# Reshaping a minibinder against a STAS/SEC14 domain-containing protein

The target is a STAS/SEC14 domain-containing protein from Archangiaceae.

Target sequence: MTIQREWKFGTHTAHFEQPDILWVKIHGETTLQDAIALSELYGELGNKHPYFVVTDLTDATSVETEAREHVSKSINPGWFLGSVYIGAGFVQKAVAKSLAFVHAMTGKLTFDMHFVATEPEARELIARERAQLSTRVA

Starting binder sequence: DLDDADDDDDDDEDEEIDEEDALELLEALDFVSELVEERMTDPKRAKAVLSVVNRLKRSVQRILDNGQYDSLKEVFPDQFWKILKLLAASSQ

Predicted complex (target, then binder):
């Protein structure tokens, strides 16, 4: 794990930036196979250390129904310090909020989702969040 | 404090919304309904949440029927999601 910093799932990529940021780039359609691989990665990293996940949706198109279901059922909110989406369109925001709503209504831990237009904005947001949460992450 | 409303308003103004977008959103709302029925154990709260979700689905279907896809932005105000979250979470 510590030597692997980059992953590929179909047309999508992810890389881990020390100390605690997973960058995910979605390109094109997300299939069930992609969702399974991504969910396993989330857990492998999150079970060791919670982290910020940044998901770049700029080039995302569609998500298979089964992929959406898998991610929603597999996510442990305790894996994440925070979640940031880059370049989400209106519908992508509505879908993401709908899925986060499922977590809220089941009484599980909730985490704030943030939507920004650019990577620099994501970094500024994470810097602020990190300062607020730093005492709990050691 | 950081709120979602402060971070995301500018992107929506440039976006054109089409039929595929509306269908994707309707499909996601159908999934939310299924998860509410599967995971919520309090039947009174589940019914209240489903009433809200079904109203949203009906609004999206109306937009699909009339082709006025930019109206989707009026169906999903951020304030509505905050109310829905409070309704779902208030059972401690």
């Amino acid at each position: 794990m510590t030597i692997q910093r980059e992953w590929k799932f179909g047309t999508h990529t992810a890389h881990f930036e020390q100390p605690d940021i997973l960058w995910v780039k979605i390109h094109g359609e997300t299939t069930l196979q992609d969702a399974i691989a991504l969910s396993e990665l989330y857990g492998e990293l999150g079970n060791k250390h919670p982290y910020f996940v940044v998901t770049d949706l700029t080039d995302a198109t569609s998500v298979e129904t089964e992929a959406r279901e898998h991610v929603s059922k597999s996510i442990n909110p305790g894996w994440f310090l925070g979640s940031v989406y880059i370049g989400a369109g209106f519908v992508q925001k509505a879908v993401a909020k709908s899925l986060a709503f499922v977590h809220a209504m089941t009484g599980k831990l909730t985490f704030d989702m943030h939507f920004v237009a650019t990577e620099p904005e994501a970094r500024e947001l994470i810097a602020r969040e990190r300062a607020q949460l730093s005492t709990r992450v050691a | 404090d950081l709120d979602d409303a402060d971070d995301d308003d500018d992107d929506d103004e440039d976006e054109e919304i089409d039929e595929e977008d509306a269908l994707e959103l309707l499909e996601a709302l159908d999934f939310v309904s299924e998860l509410v029925e599967e995971r919520m154990t309090d039947p009174k709260r589940a019914k209240a949440v489903l009433s809200v979700v079904n109203r949203l689905k009906r609004s999206v279907q109306r937009i699909l029927d009339n082709g006025q896809y930019d109206s989707l932005k009026e169906v999903f105000p951020d304030q509505f999601w905050k109310i829905l979250k409070l309704l779902a979470a208030s059972s401690q």

All structures and binding outcomes here are computed predictions, with nothing measured at the bench.

## E15Y + L35V

E15Y + L35V, placed in the starting design, shifts predicted binding unfavorably. Binder Glu15, in the N-terminal loop, originally lies against target Gly89 and Phe90 and hydrogen-bonds to the Phe90 backbone, while Leu35 in binder helix 1 touches target Val102. Tyrosine gives up the carboxylate and valine has less reach, so either could be responsible. The mutant cannot be placed reliably on the target, and the starting design stays.

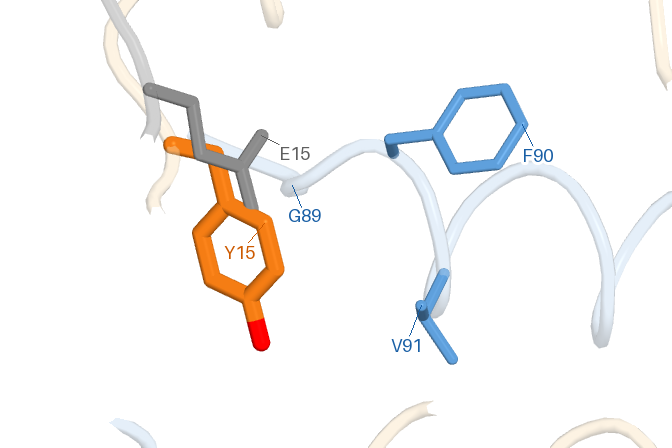
E15Y beside target Gly89, Phe90 and Val91, with the old side chain gray, the new one orange and target residues blue. Throughout, dashed lines are the polar contacts of just the one model drawn; only those that persist from model to model count as bonds in the text.

## F76Y

F76Y greatly strengthens predicted binding. Phe76, in binder helix 3, contacts only target Phe90. Tyrosine keeps that contact, reaches target Ala94, and hydrogen-bonds to the Ala94 backbone and to Ser98. The added hydroxyl probably fastens an already useful ring to the target helix. The binder also settles differently: its Pro77 meets target Phe90, its Asp78 loses a salt bridge to target Lys97, and its Trp81 leaves target Ser98. Tyr76 is carried forward.

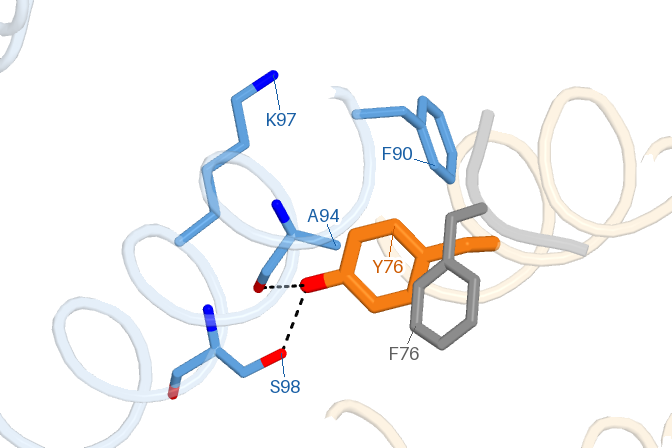
F76Y with target Phe90, Ala94, Lys97 and Ser98.

## I83L + L87Y

With I83L + L87Y, modelled binding improves over the best design so far. Both positions are in binder helix 3, where Ile83 has no consistent partner and Leu87 only grazes target Met105. Leu83 now rests on target Phe101, which binder Leu84 releases, and Tyr87 spreads across target Phe101, Ala104 and Met105. Better coverage of this hydrophobic patch is a plausible reason, though the pair does not reveal which change matters. Both are kept.

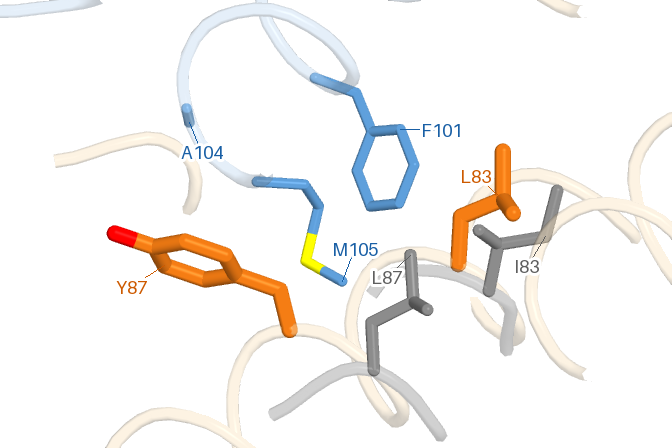
I83L and L87Y with target Phe101, Ala104 and Met105.

## D8G + E15V

Introducing D8G + E15V shifts predicted binding sharply for the worse. In the binder loop, Asp8 has no lasting target contact, whereas Glu15 holds the backbone of target Phe90 through a hydrogen bond that a valine side chain cannot make. That makes position 15 the likelier cause, although glycine may also loosen the loop. There is no dependable model of this complex to inspect, and neither change is kept.

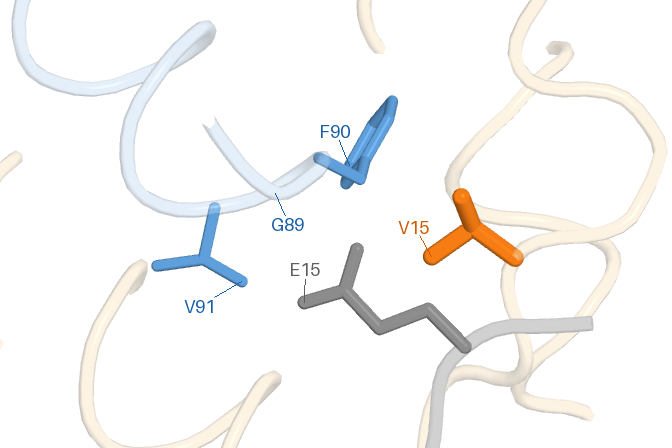
E15V with target Gly89, Phe90 and Val91.

## V32A

V32A greatly weakens predicted binding. Val32, in binder helix 1, fits against target Ser98, Leu99 and Val102, and alanine reaches only Val102. New contacts elsewhere, including binder Leu25 with target Val95, do not compensate. Removing two methyl groups probably leaves the middle of the interface underfilled, so Val32 stays.

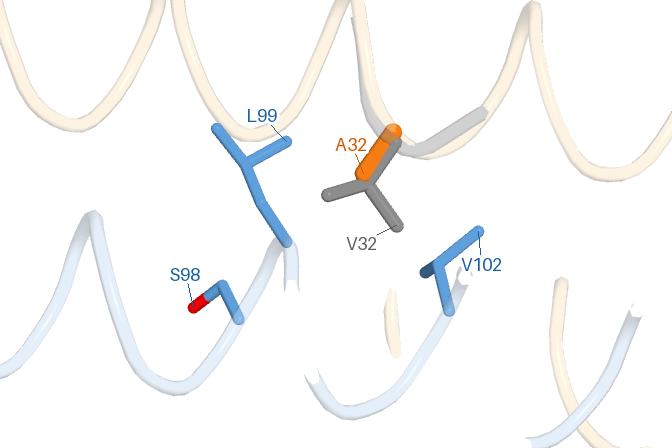
V32A with target Ser98, Leu99 and Val102.

## D7Y + Y87G

With D7Y + Y87G, computed binding holds about steady. Asp7 in the binder loop brushes target His114 and Phe115, and Tyr7 finds no regular partner. Gly87 keeps only a trace of the tyrosine's contacts with target Phe101 and Met105, while binder Arg45 picks up Met105. The Tyr87 ring may therefore matter less than its contacts suggest, unless something offsets its loss. The pair is not adopted.

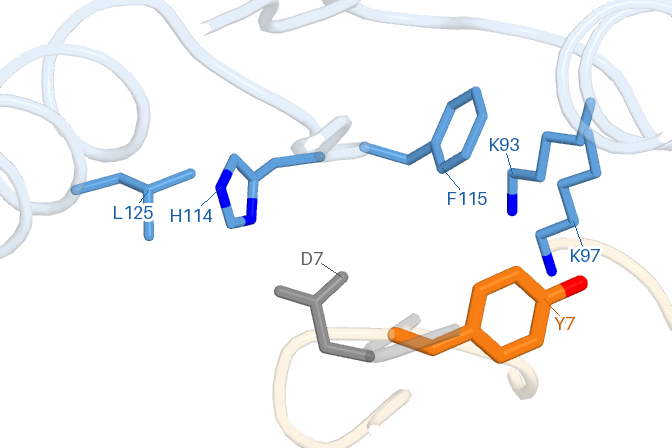
D7Y with target Lys93, Lys97, His114, Phe115 and Leu125.

## D1S + F31L

D1S + F31L, placed in the best design so far, shifts predicted binding favorably. At the binder's N-terminus, Asp1 hardly meets target Asp112, whereas Ser1 makes a backbone hydrogen bond to it and removes a like charge. In helix 1, Phe31 contacts target Glu69, Ser72, Lys73 and Leu99, while Leu31 contacts Arg68, Glu69 and Leu99.

Target Lys73 now gains a salt bridge with binder Glu34, contact with binder Leu35, and a hydrogen bond from binder Arg39 to its backbone. The smaller leucine may let these neighbors close in, but the contributions of the two changes cannot be separated. Both are carried forward.

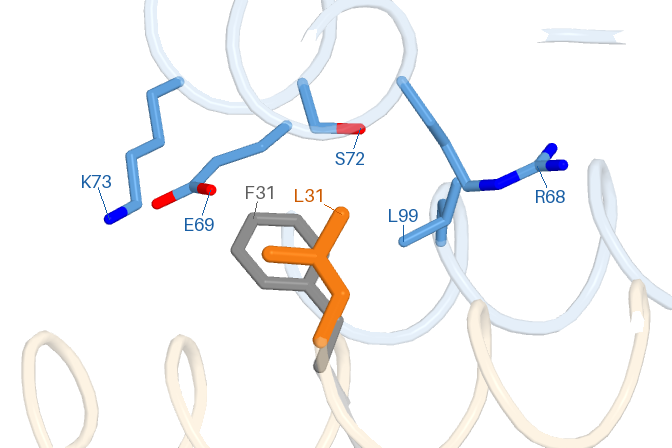
F31L with target Arg68, Glu69, Ser72, Lys73 and Leu99.

## E15M + L35Q

E15M + L35Q severely weakens modelled binding. Met15 loses the glutamate's hold on target Gly89 and Phe90. Gln35 keeps target Val102 but leaves target Lys73, which also loses its bonds to binder Glu34 and Arg39. The result again fits a need for the Glu15 carboxylate at the start of the target helix, though a polar amide beside Val102 could also be costly. Both changes are dropped.

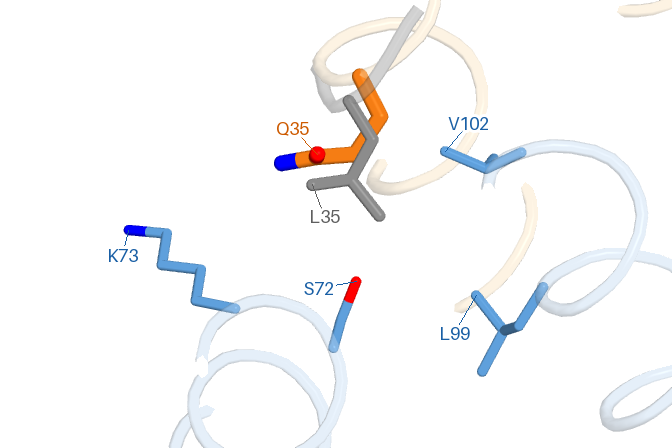
L35Q with target Ser72, Lys73, Leu99 and Val102.

## F80N

With F80N, predicted binding deteriorates greatly against the best design so far. Phe80, in binder helix 3, leans on target Lys97, whereas asparagine only skims Lys97 and Ser98. Much of a lysine side chain is hydrocarbon, and a broad ring probably covers it better than a short amide can. The ring may support the binder's own fold too. Phe80 stays.

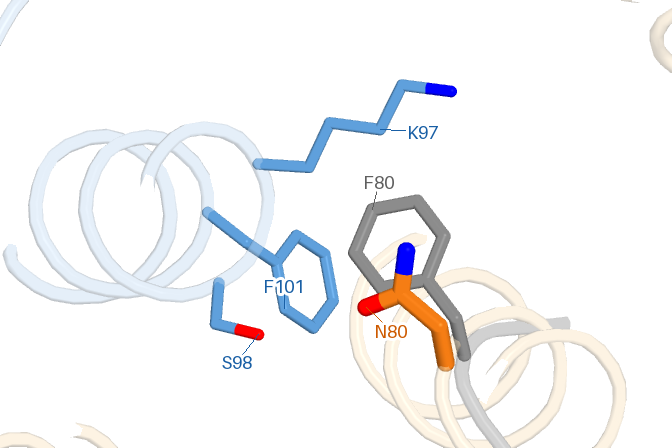
F80N with target Lys97, Ser98 and Phe101.

## I17L + L35I

Adding I17L + L35I leaves predicted binding about where it was. Binder loop position 17 touches target Phe90 with either isomer. Ile35 retains target Val102 but loses target Lys73, and binder Leu2 gains a contact with target Ala100. Both sites appear to tolerate a reshaped hydrophobic side chain of the same size. Neither change is retained.

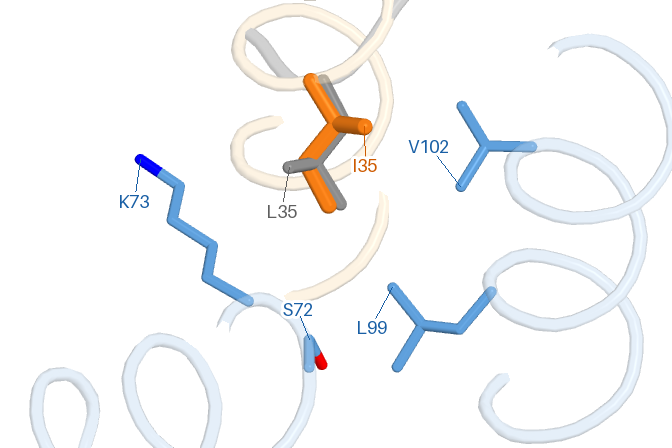
L35I with target Ser72, Lys73, Leu99 and Val102.

## L35M + P77K

L35M + P77K leaves computed binding essentially unchanged. Met35 keeps the leucine's contacts with target Lys73 and Val102 and adds Ser72. In binder helix 3, Lys77 touches target Phe90 as proline does, while binder Leu25 loses target Ala94. A flexible hydrophobic residue seems acceptable at position 35, but the pair brings no net benefit and is set aside.

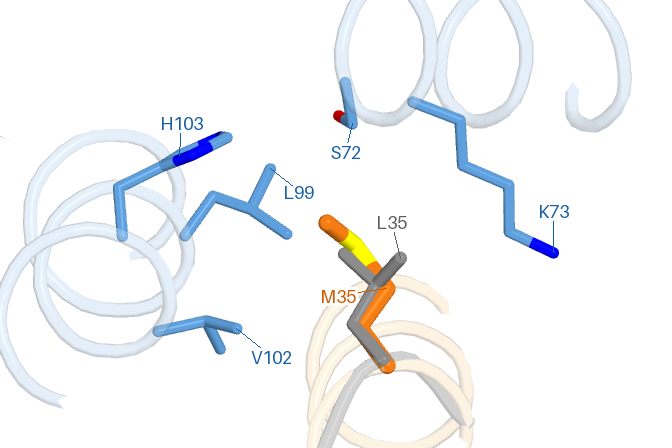
L35M with target Ser72, Lys73, Leu99, Val102 and His103.

## L31T + R39P

With L31T + R39P, predicted binding falls far below that of the best design so far. Thr31 keeps target Leu99 but no longer reaches Arg68 or Glu69. Pro39 loses both the arginine's hydrogen bond to the target Lys73 backbone and its contact with Thr106. Proline may also distort binder helix 1, and threonine suits a helix less well than leucine, so either change could be at fault. Both are discarded.

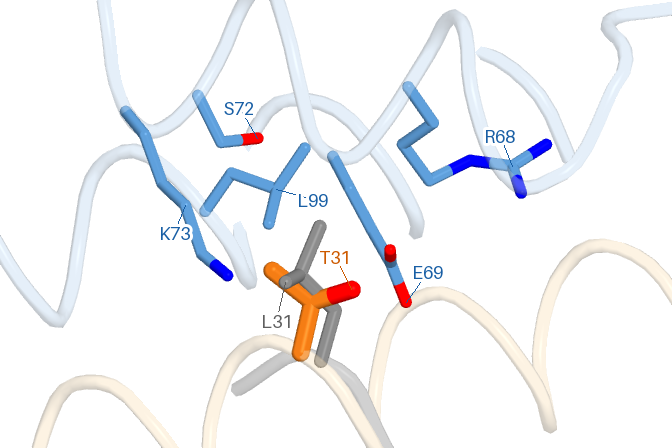
L31T with target Arg68, Glu69, Ser72, Lys73 and Leu99.

## L25G + L83K

L25G + L83K, placed in the best design so far, produces a large unfavorable shift in modelled binding. Leu25 in binder helix 1 sits against target Ala94, while glycine merely grazes Val91 and Val95. Lys83 gives up target Phe101. Binder Phe80 also leaves target Lys97, and binder Tyr87 leaves target Ala104 and Met105. A gap in helix 1 and a charge beside a hydrophobic patch are both plausible causes, and both leucines stay.

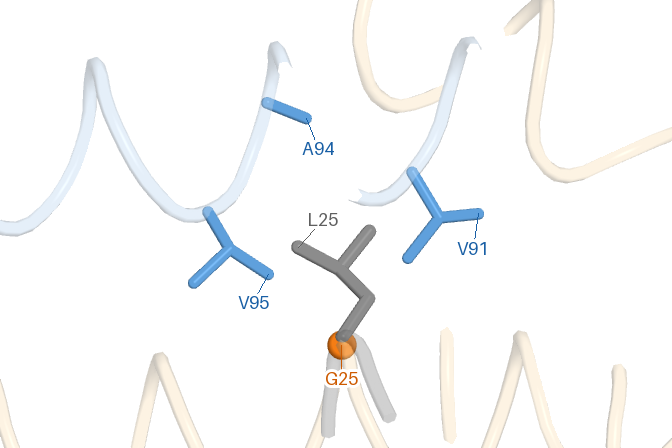
L25G with target Val91, Ala94 and Val95.

## K73W

K73W makes no appreciable difference to predicted binding. This is the binder's own Lys73, in helix 3, and both it and tryptophan contact target Phe90. Binder Asp12 loses its contact with that ring, so the larger side chain may simply redistribute packing around an already well-covered residue. The lysine stays.

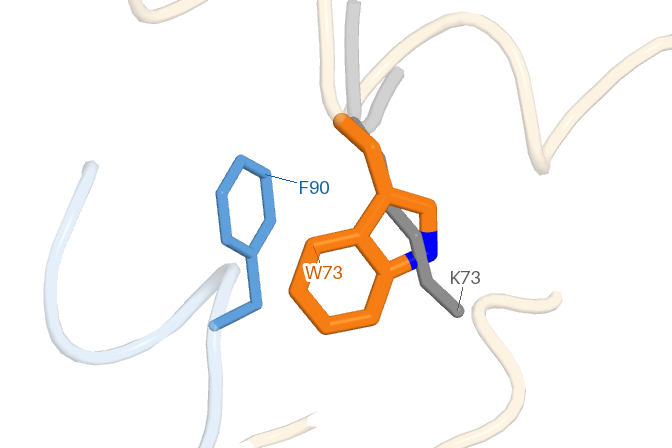
K73W with target Phe90.

## S1N

With S1N, expected binding holds level with the best design so far. Asn1 makes the same backbone hydrogen bond to target Asp112 as serine, which suggests that the bond depends little on which small polar side chain is present. Binder Arg39 loses its bond to the target Lys73 backbone at no evident cost. Ser1 is retained.

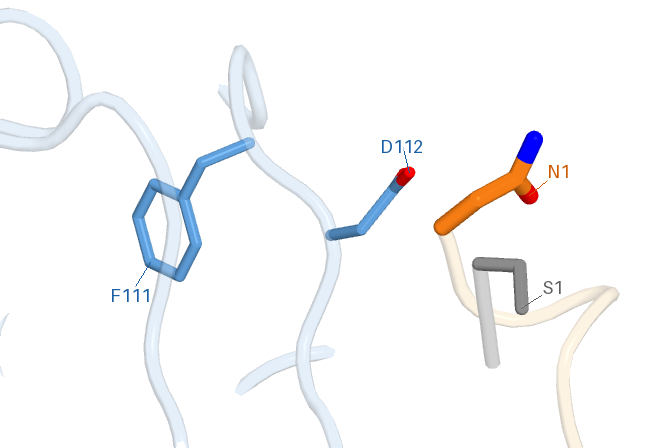
S1N with target Phe111 and Asp112.

## S1Y + A5H

Introducing S1Y + A5H leaves predicted binding much as it was. The backbone hydrogen bond at binder position 1 moves from target Asp112 to Thr110. Ala5 brushes target His114, and His5 lightly meets Met113, His114 and Phe115. Binder Asp3 gains contact with target Asp112, and binder Asp6 forms a salt bridge with target Lys97. This end of the loop seems to have several comparable arrangements, and the changes are not kept.

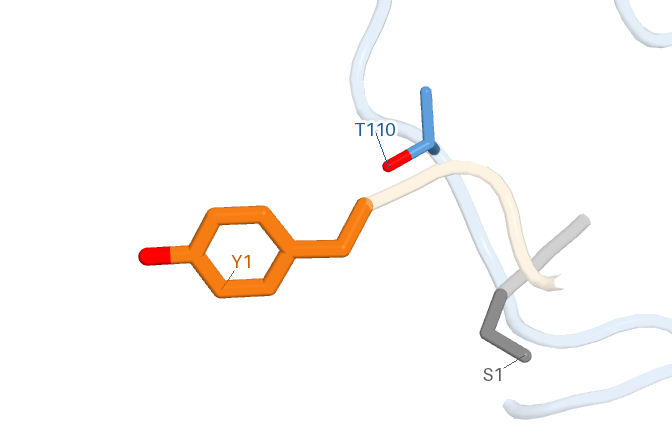
S1Y near target Thr110, with the old binder laid onto the new pose.

## D3V + Y76I

D3V + Y76I greatly weakens predicted binding. Binder loop position 3 has no stable target contact as either aspartate or valine. Ile76 still touches target Phe90 but loses the contact with Ala94 and the hydrogen bonds to Ala94 and Ser98. Binder Leu25 also leaves target Ala94, and binder Tyr87 leaves target Ala104. Given the effect of F76Y alone, losing the tyrosine is the likely cause. Neither change is kept.

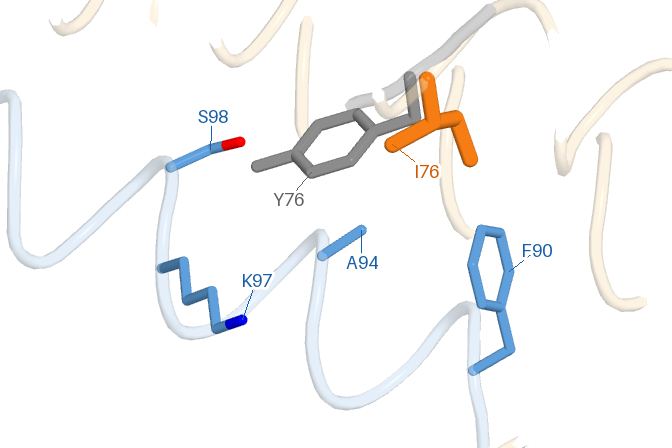
Y76I with target Phe90, Ala94, Lys97 and Ser98.

## D1S + F31L + F76Y + I83L + L87Y

The best design overall carries these five changes. It is predicted to bind far better than the starting design, and its interface is modelled with confidence.

Final binder sequence: SLDDADDDDDDDEDEEIDEEDALELLEALDLVSELVEERMTDPKRAKAVLSVVNRLKRSVQRILDNGQYDSLKEVYPDQFWKLLKLYAASSQ

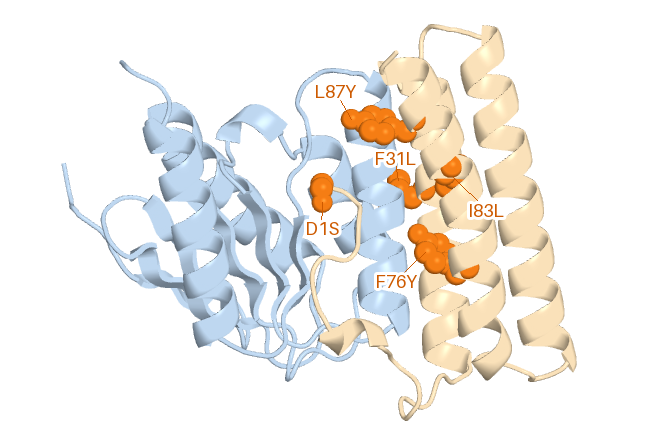
The whole final complex, with the target pale blue, the binder pale orange and side chains that differ from the start as orange spheres.

## What this target wants from a binder

The predictions favor hydrophobic coverage of the target's helical stretch from Phe90 to Thr106, secured by well-placed hydrogen bonds. Single changes give the firmest evidence: binder position 76 favors a tyrosine that bonds to target Ala94 and Ser98, position 32 needs valine's bulk against target Ser98, Leu99 and Val102, and position 80 favors a large nonpolar ring against target Lys97.

Paired changes support, less directly, keeping binder Glu15 at the target Phe90 backbone, and leucines at binder positions 25, 31 and 83 against target Ala94, Leu99 and Phe101 respectively. Binder position 35 accepts leucine, isoleucine or methionine beside target Val102. The binder's extreme N-terminus and its positions 73, 77 and 87 appear more forgiving.

The predictions argue against shrinking the central hydrophobic side chains, making them polar or charged, putting glycine or proline into helix 1, or removing the hydrogen-bonding groups of binder Glu15 and Tyr76.